# Substitutions in a minibinder against a DinB-like protein

The target is a DinB-like domain-containing protein from Flavobacteriales.

Target sequence: MDIFRLIQDIKRHLKLSFDEVDRWFDKDKETLNFQPSNGGWTIQQILEHIYLTNFYLLILIEKGSKKAIRNYQNLDLNIEIKNYSFDQKKFEKVGEYGAFEWIRPEHMEPKGELNLNEIRSLISQQYDQCLDYLDLMKNGEGLLCKTTMTVNELGKINVYEYIYFLSLHAQRHVTQMKNNELETIKNLKK

Starting binder: NNDENEENVEELEELLYKLESLKKKVKRWAKKSGDKKVARKILKKIQSLEFIIQLKIMDYLDD

Every structure and binding effect described here is computed, not measured.

## D62L

Binder Asp62, at the end of helix 2, forms a salt bridge and a backbone hydrogen bond with target Arg70. Leucine here is predicted to be helpful, and the substitution is kept. The backbone bond survives, and Leu62 lies against target Lys63, Lys66 and Lys67, whose hydrocarbon stems probably repay the lost salt bridge.

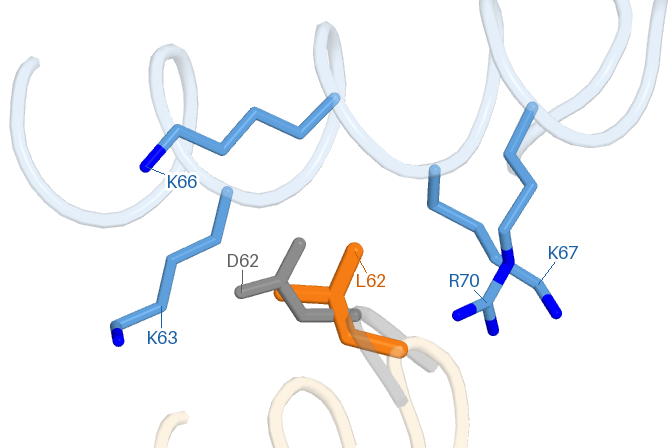
D62L beside target Lys63, Lys66, Lys67 and Arg70, with the old side chain gray, the new one orange and the target blue. Here and below, any dashes link polar atoms that lie close in one sampled model; the discussion ignores those that don't recur across predictions.

## L55V

Leu55, on the binder's helix 2, rests against target Lys63. Shortening it to valine is predicted to be helpful, so Val55 joins the best design so far. It still touches Lys63, while binder Lys44 and Ser48 gain hydrogen bonds to target Glu106 and His107, respectively. The smaller side chain may let the helix settle differently.

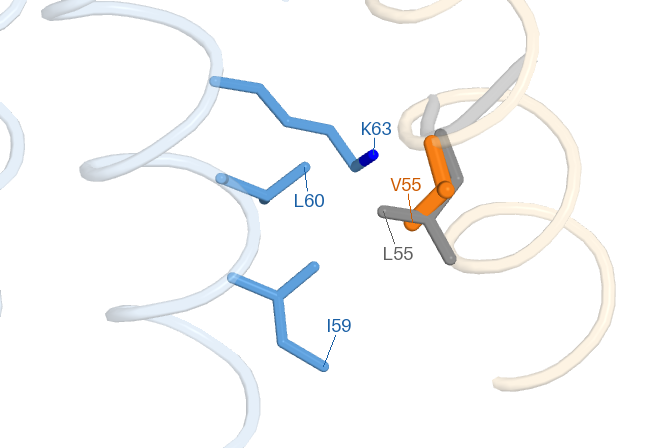
L55V with target Ile59, Leu60 and Lys63.

## D63Y

The binder's C-terminal Asp63 only grazes target Arg70. Tyrosine is predicted to be harmful, and Asp63 stays. The ring hardly reaches Arg70 either, and binder Leu62 loses its contact with target Lys63, suggesting that the bulk disturbs its neighbor.

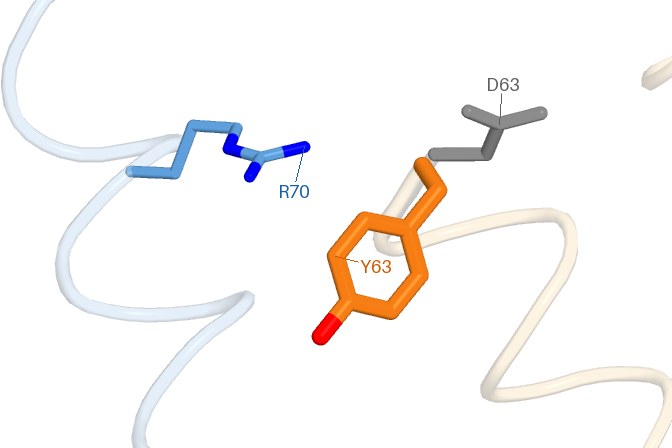
D63Y with target Arg70.

## E20Y

In helix 1, binder Glu20 lies against target Thr150. The prediction for tyrosine is harmless, with no gain to justify keeping it. Tyr20 instead touches and hydrogen-bonds to target Glu153, apparently an even trade.

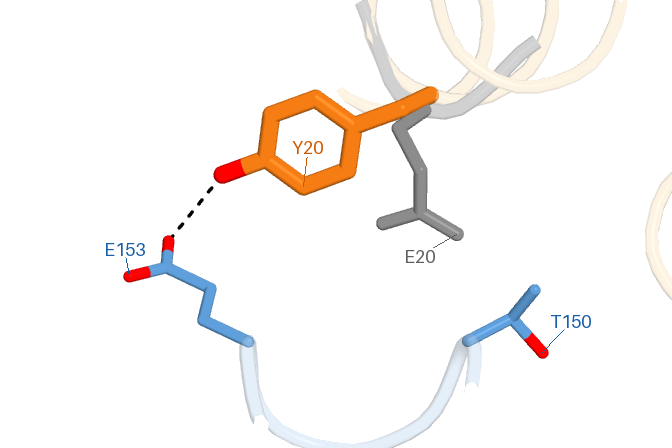
E20Y with target Thr150 and Glu153.

## D63N

Binder Asp63, in marginal contact with target Arg70, now becomes its uncharged counterpart. Asparagine is predicted to be harmless, and the best design so far stands. Asn63 is just as loosely engaged, so the negative charge seems to contribute little.

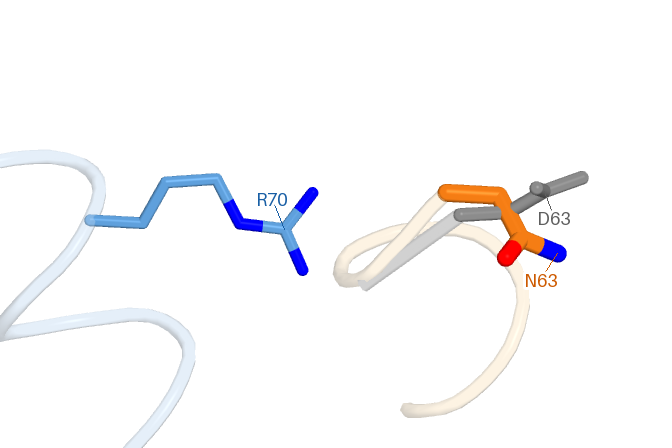
D63N with target Arg70.

## D63W

Tryptophan next replaces binder Asp63 at the fringe of target Arg70. This design is set aside, as the substitution is predicted to be harmful. Trp63 scarcely meets the arginine, although binder Met58 picks up target Leu60. The contacts do not explain the loss, but both aromatics tried here fare poorly.

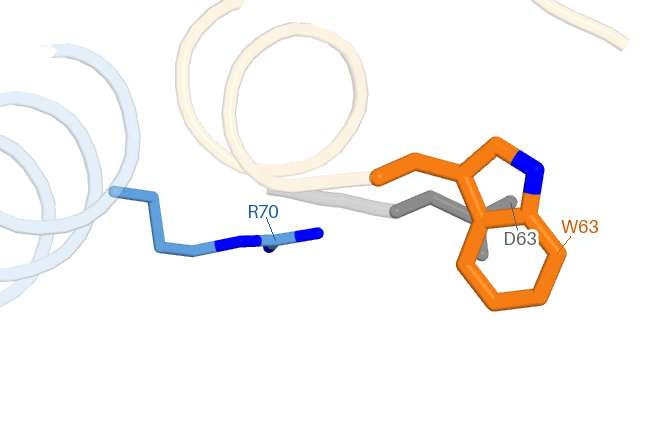
D63W with target Arg70.

## F51L

Phe51, midway along binder helix 2, nestles among target Tyr56, Ile59, Leu60 and His107. Leucine is predicted to be harmful and is not retained. It holds only Tyr56 and His107, and the hydrogen bonds gained with L55V disappear. Binder Val55 and Met58 take up Ile59 and Leu60, but apparently cannot replace a broad ring spanning this patch.

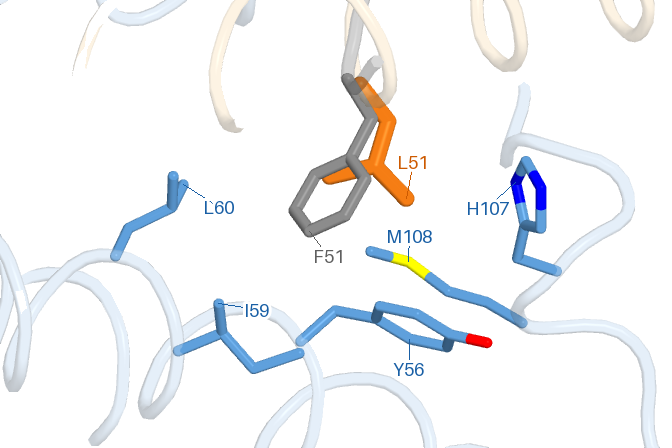
F51L with target Tyr56, Ile59, Leu60, His107 and Met108.

## E13I

Glu13, on binder helix 1, hydrogen-bonds to target Thr148. Isoleucine is predicted to be very harmful, so the glutamate remains. The modelled complex is too uncertain for its contacts to be read. Isoleucine cannot make that side-chain hydrogen bond, which is a plausible cause but no more.

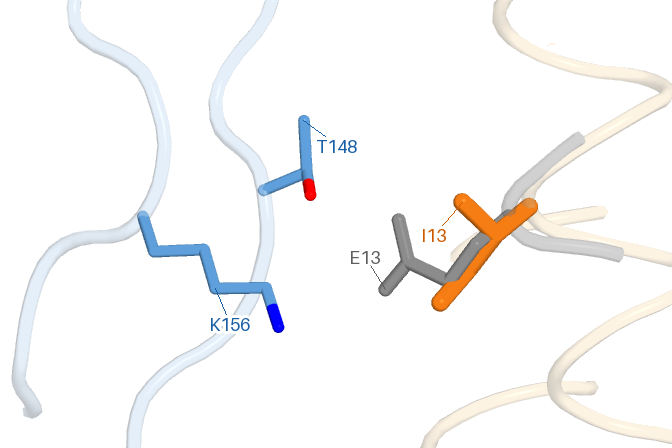
E13I with target Thr148 and Lys156.

## F51V

Valine now replaces binder Phe51, the ring against target Tyr56, Ile59, Leu60 and His107. The predicted effect is severely harmful, and Phe51 stays. Val51 touches only target Pro105 and His107. Binder Gln47 and Glu50 gain hydrogen bonds to target Thr150, but those to Ile103 and His107 are lost, as is the one from binder Lys44 to Glu106. From phenylalanine to leucine to valine, the penalty grows as the side chain shrinks, which suggests that the patch needs filling.

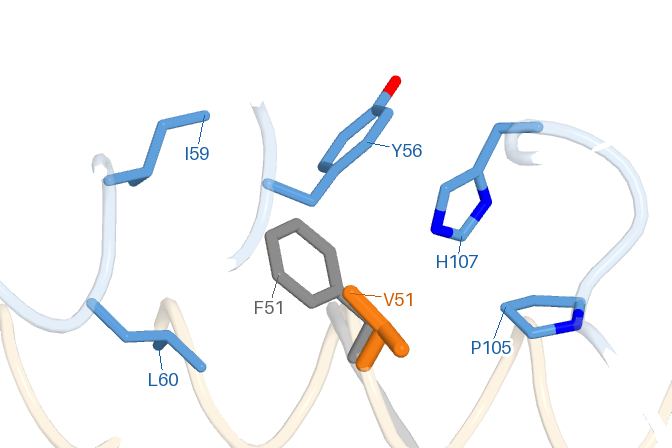
F51V with target Tyr56, Ile59, Leu60, Pro105 and His107.

## Q54M

Binder Gln54, in helix 2, touches target Leu60 and hydrogen-bonds to the backbone of Thr148. Methionine is predicted to be helpful and is carried forward. Met54 gives up that bond but contacts both Leu60 and Met149, while binder Glu50 gains a hydrogen bond to target Thr150 and binder Phe51 reaches target Met108. A flexible, nonpolar side chain probably suits these greasy neighbors better than an amide.

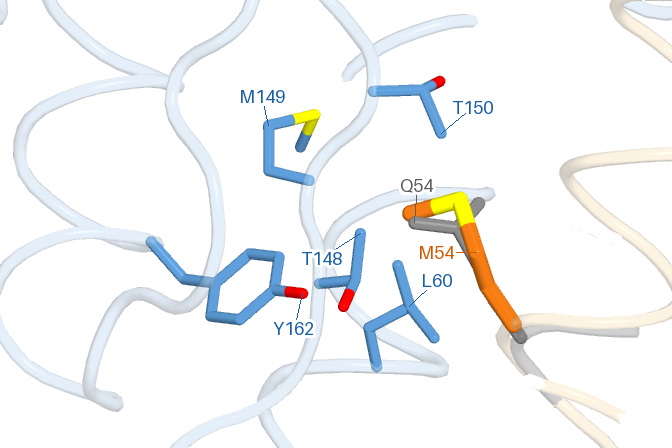
Q54M with target Leu60, Thr148, Met149, Thr150 and Tyr162.

## K45Q

Lys45, on binder helix 2, forms a salt bridge with target Glu106. Swapping it for glutamine is predicted to be harmful, leaving Lys45 in place. Gln45 hardly reaches Glu106, and binder Phe51 loses target Met108. This charge pair appears to matter.

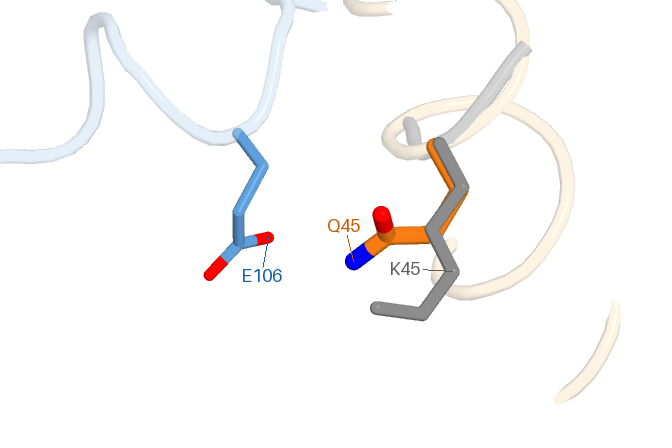
K45Q with target Glu106.

## K56E

Binder Lys56 belongs to helix 2 but has no lasting contact with the target. Reversing its charge is predicted to be harmless, and the change is not adopted. Glu56 finds no steady partner either, which probably explains the indifference.

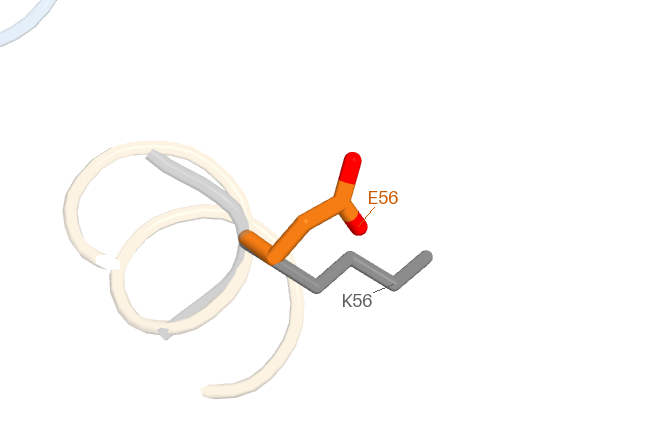
K56E, with no target residue near enough to draw.

## L16K

Leu16, on binder helix 1, leans on target Thr148. With lysine, the predicted effect is strongly harmful, and the design is dropped. Lys16 still touches Thr148, but binder Glu50 loses hold of target Thr150 and binder Phe51 of target Met108. A charge at this nonpolar position may unsettle how the binder's helices sit against the target.

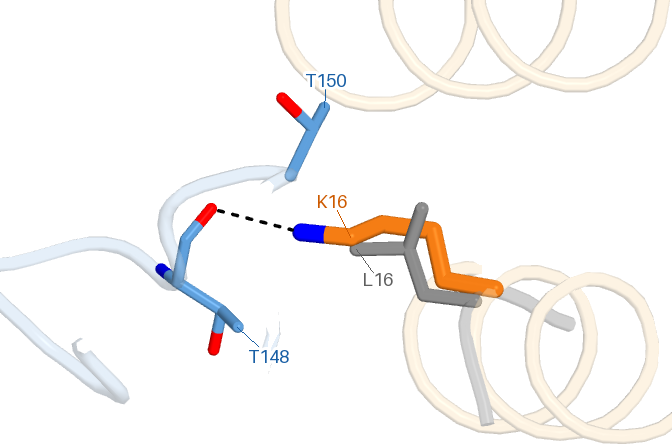
L16K with target Thr148 and Thr150.

## M58T

Met58, late in binder helix 2, reaches target Leu60, Lys63, Gly64, Cys145 and Thr147. Threonine is predicted to be very harmful, so it goes no further. Only the Lys63 contact remains. The short, polar side chain presumably leaves this largely nonpolar hollow empty.

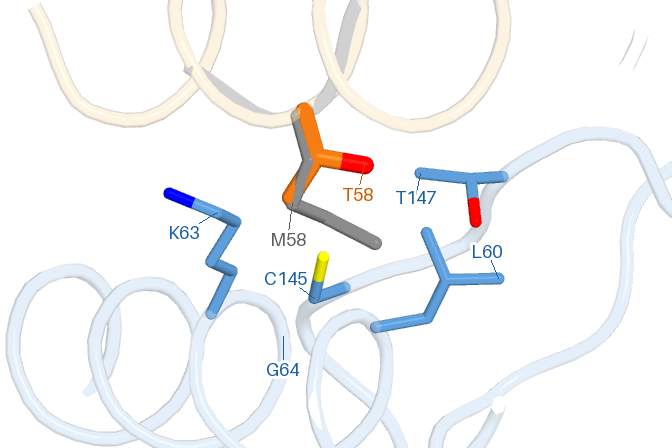
M58T with target Leu60, Lys63, Gly64, Cys145 and Thr147.

## Q47A

Binder Gln47, in helix 2, touches target Ile103 and Pro105 and hydrogen-bonds to the Ile103 backbone. Trimming it to alanine is predicted to be helpful, giving a new best design so far. Ala47 keeps only Pro105, and the hydrogen bonds gained with L55V are lost. However, binder Lys44 now meets target Ile103, and binder Lys24 forms a salt bridge with target Glu153. A methyl group may fit more easily against this target loop, though the contacts alone do not settle it.

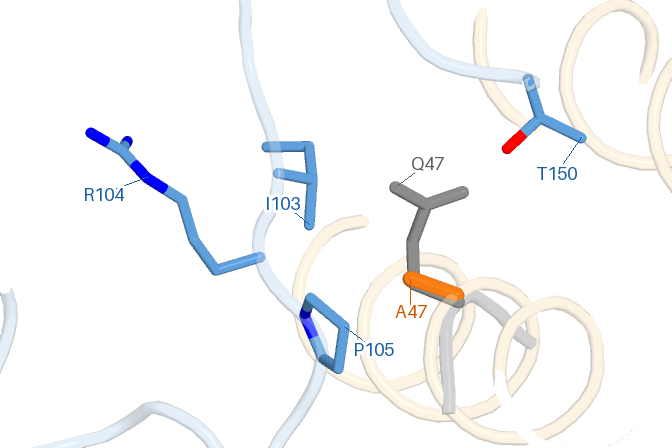
Q47A with target Ile103, Arg104, Pro105 and Thr150.

## M58L

In the best design so far, binder Met58 contacts target Lys63, Gly64, Cys145 and Thr147. Leucine is predicted to be helpful and is kept. Leu58 gives up Gly64 and Cys145, retains Lys63 and Thr147, and adds Leu60. Unlike threonine, it preserves nonpolar bulk, and it may do so with less flexibility to lose than methionine.

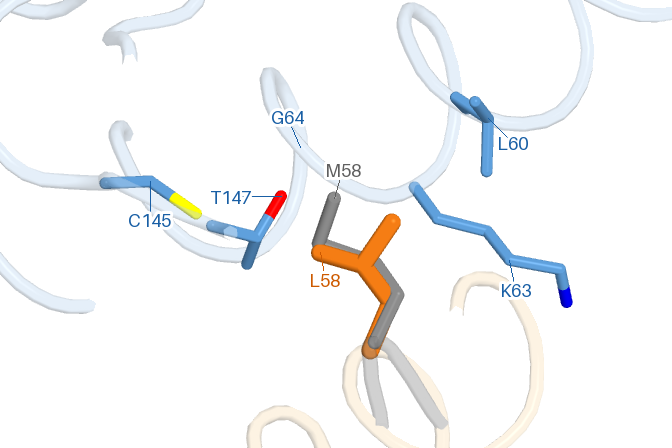
M58L with target Leu60, Lys63, Gly64, Cys145 and Thr147.

## I52F

Ile52, in binder helix 2, makes no persistent target contact. Phenylalanine is predicted to be harmless but no better, so Ile52 stays. The ring reaches target His107, and hydrogen bonds form from binder Lys44 to target Glu106 and from binder Ser48 to His107. Such bonds have come and gone in improved designs, so they seem a poor guide to the outcome.

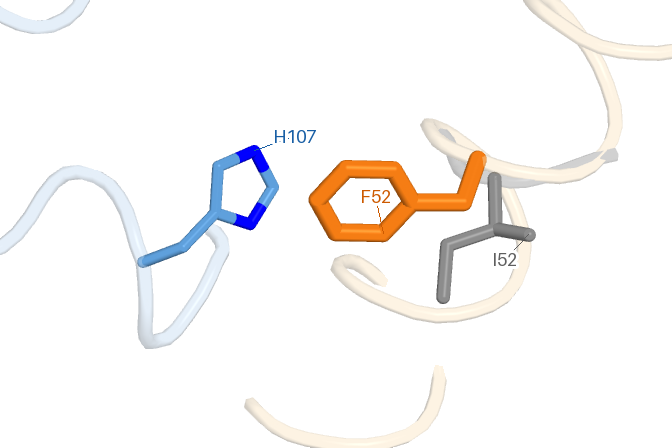
I52F with target His107.

## E20K

Binder Glu20, still against target Thr150, now has its charge reversed. Lysine is predicted to be harmless and is not carried forward. Lys20 forms a salt bridge with target Glu153 as binder Lys24 loses its own, so one lysine seems merely to replace another.

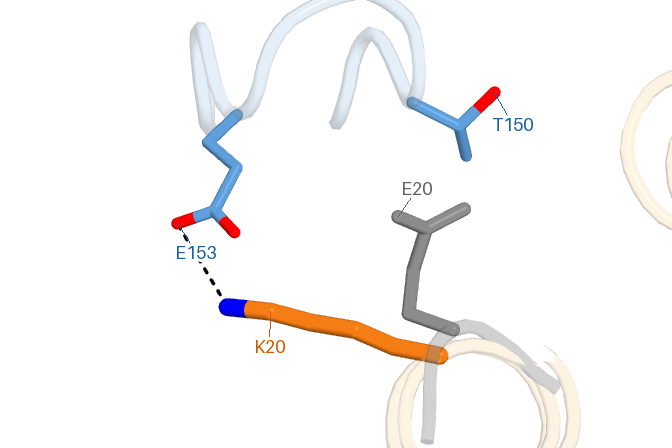
E20K with target Thr150 and Glu153.

## The resulting design

The best design overall carries Q47A/Q54M/L55V/M58L/D62L. It is predicted to be far better than the starting binder, and its interface is modelled with confidence.

Final binder: NNDENEENVEELEELLYKLESLKKKVKRWAKKSGDKKVARKILKKIASLEFIIMVKILDYLLD

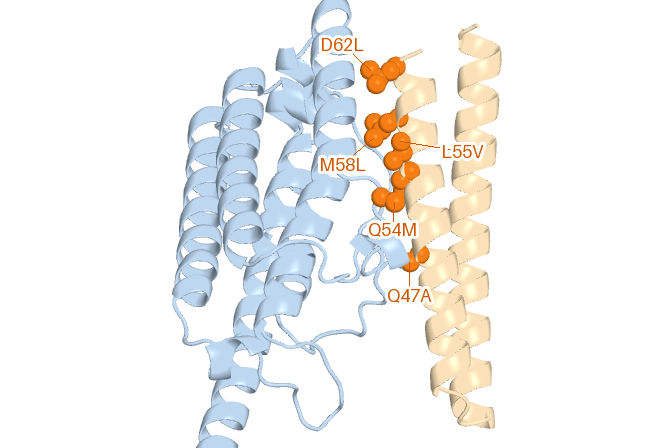
The whole final complex, with the target pale blue, the binder pale orange and side chains that differ from the start as orange spheres.

## What this target wants from a binder

The predictions favor a nonpolar stripe along binder helix 2. It has a broad ring at position 51 against target Tyr56, Leu60 and His107, methionine at 54 against Leu60 and Met149, and leucine at 58 against Leu60, Lys63 and Thr147. Leucine at 62 covers the stems of the target's lysines. Smaller side chains are preferred at binder positions 47 (alanine) and 55 (valine).

Around that stripe, the predictions favor keeping binder Lys45 paired with target Glu106, and binder Leu16 and Glu13 against target Thr148, although the reason for Glu13 is uncertain. Binder positions 20, 52 and 56 tolerate the substitutions tried, without predicted gain. The changes to avoid in the binder are shrinking Phe51, placing a short polar residue at 58, putting lysine at 16, removing the polar group at 13 or the charge at 45, and adding an aromatic at the C terminus.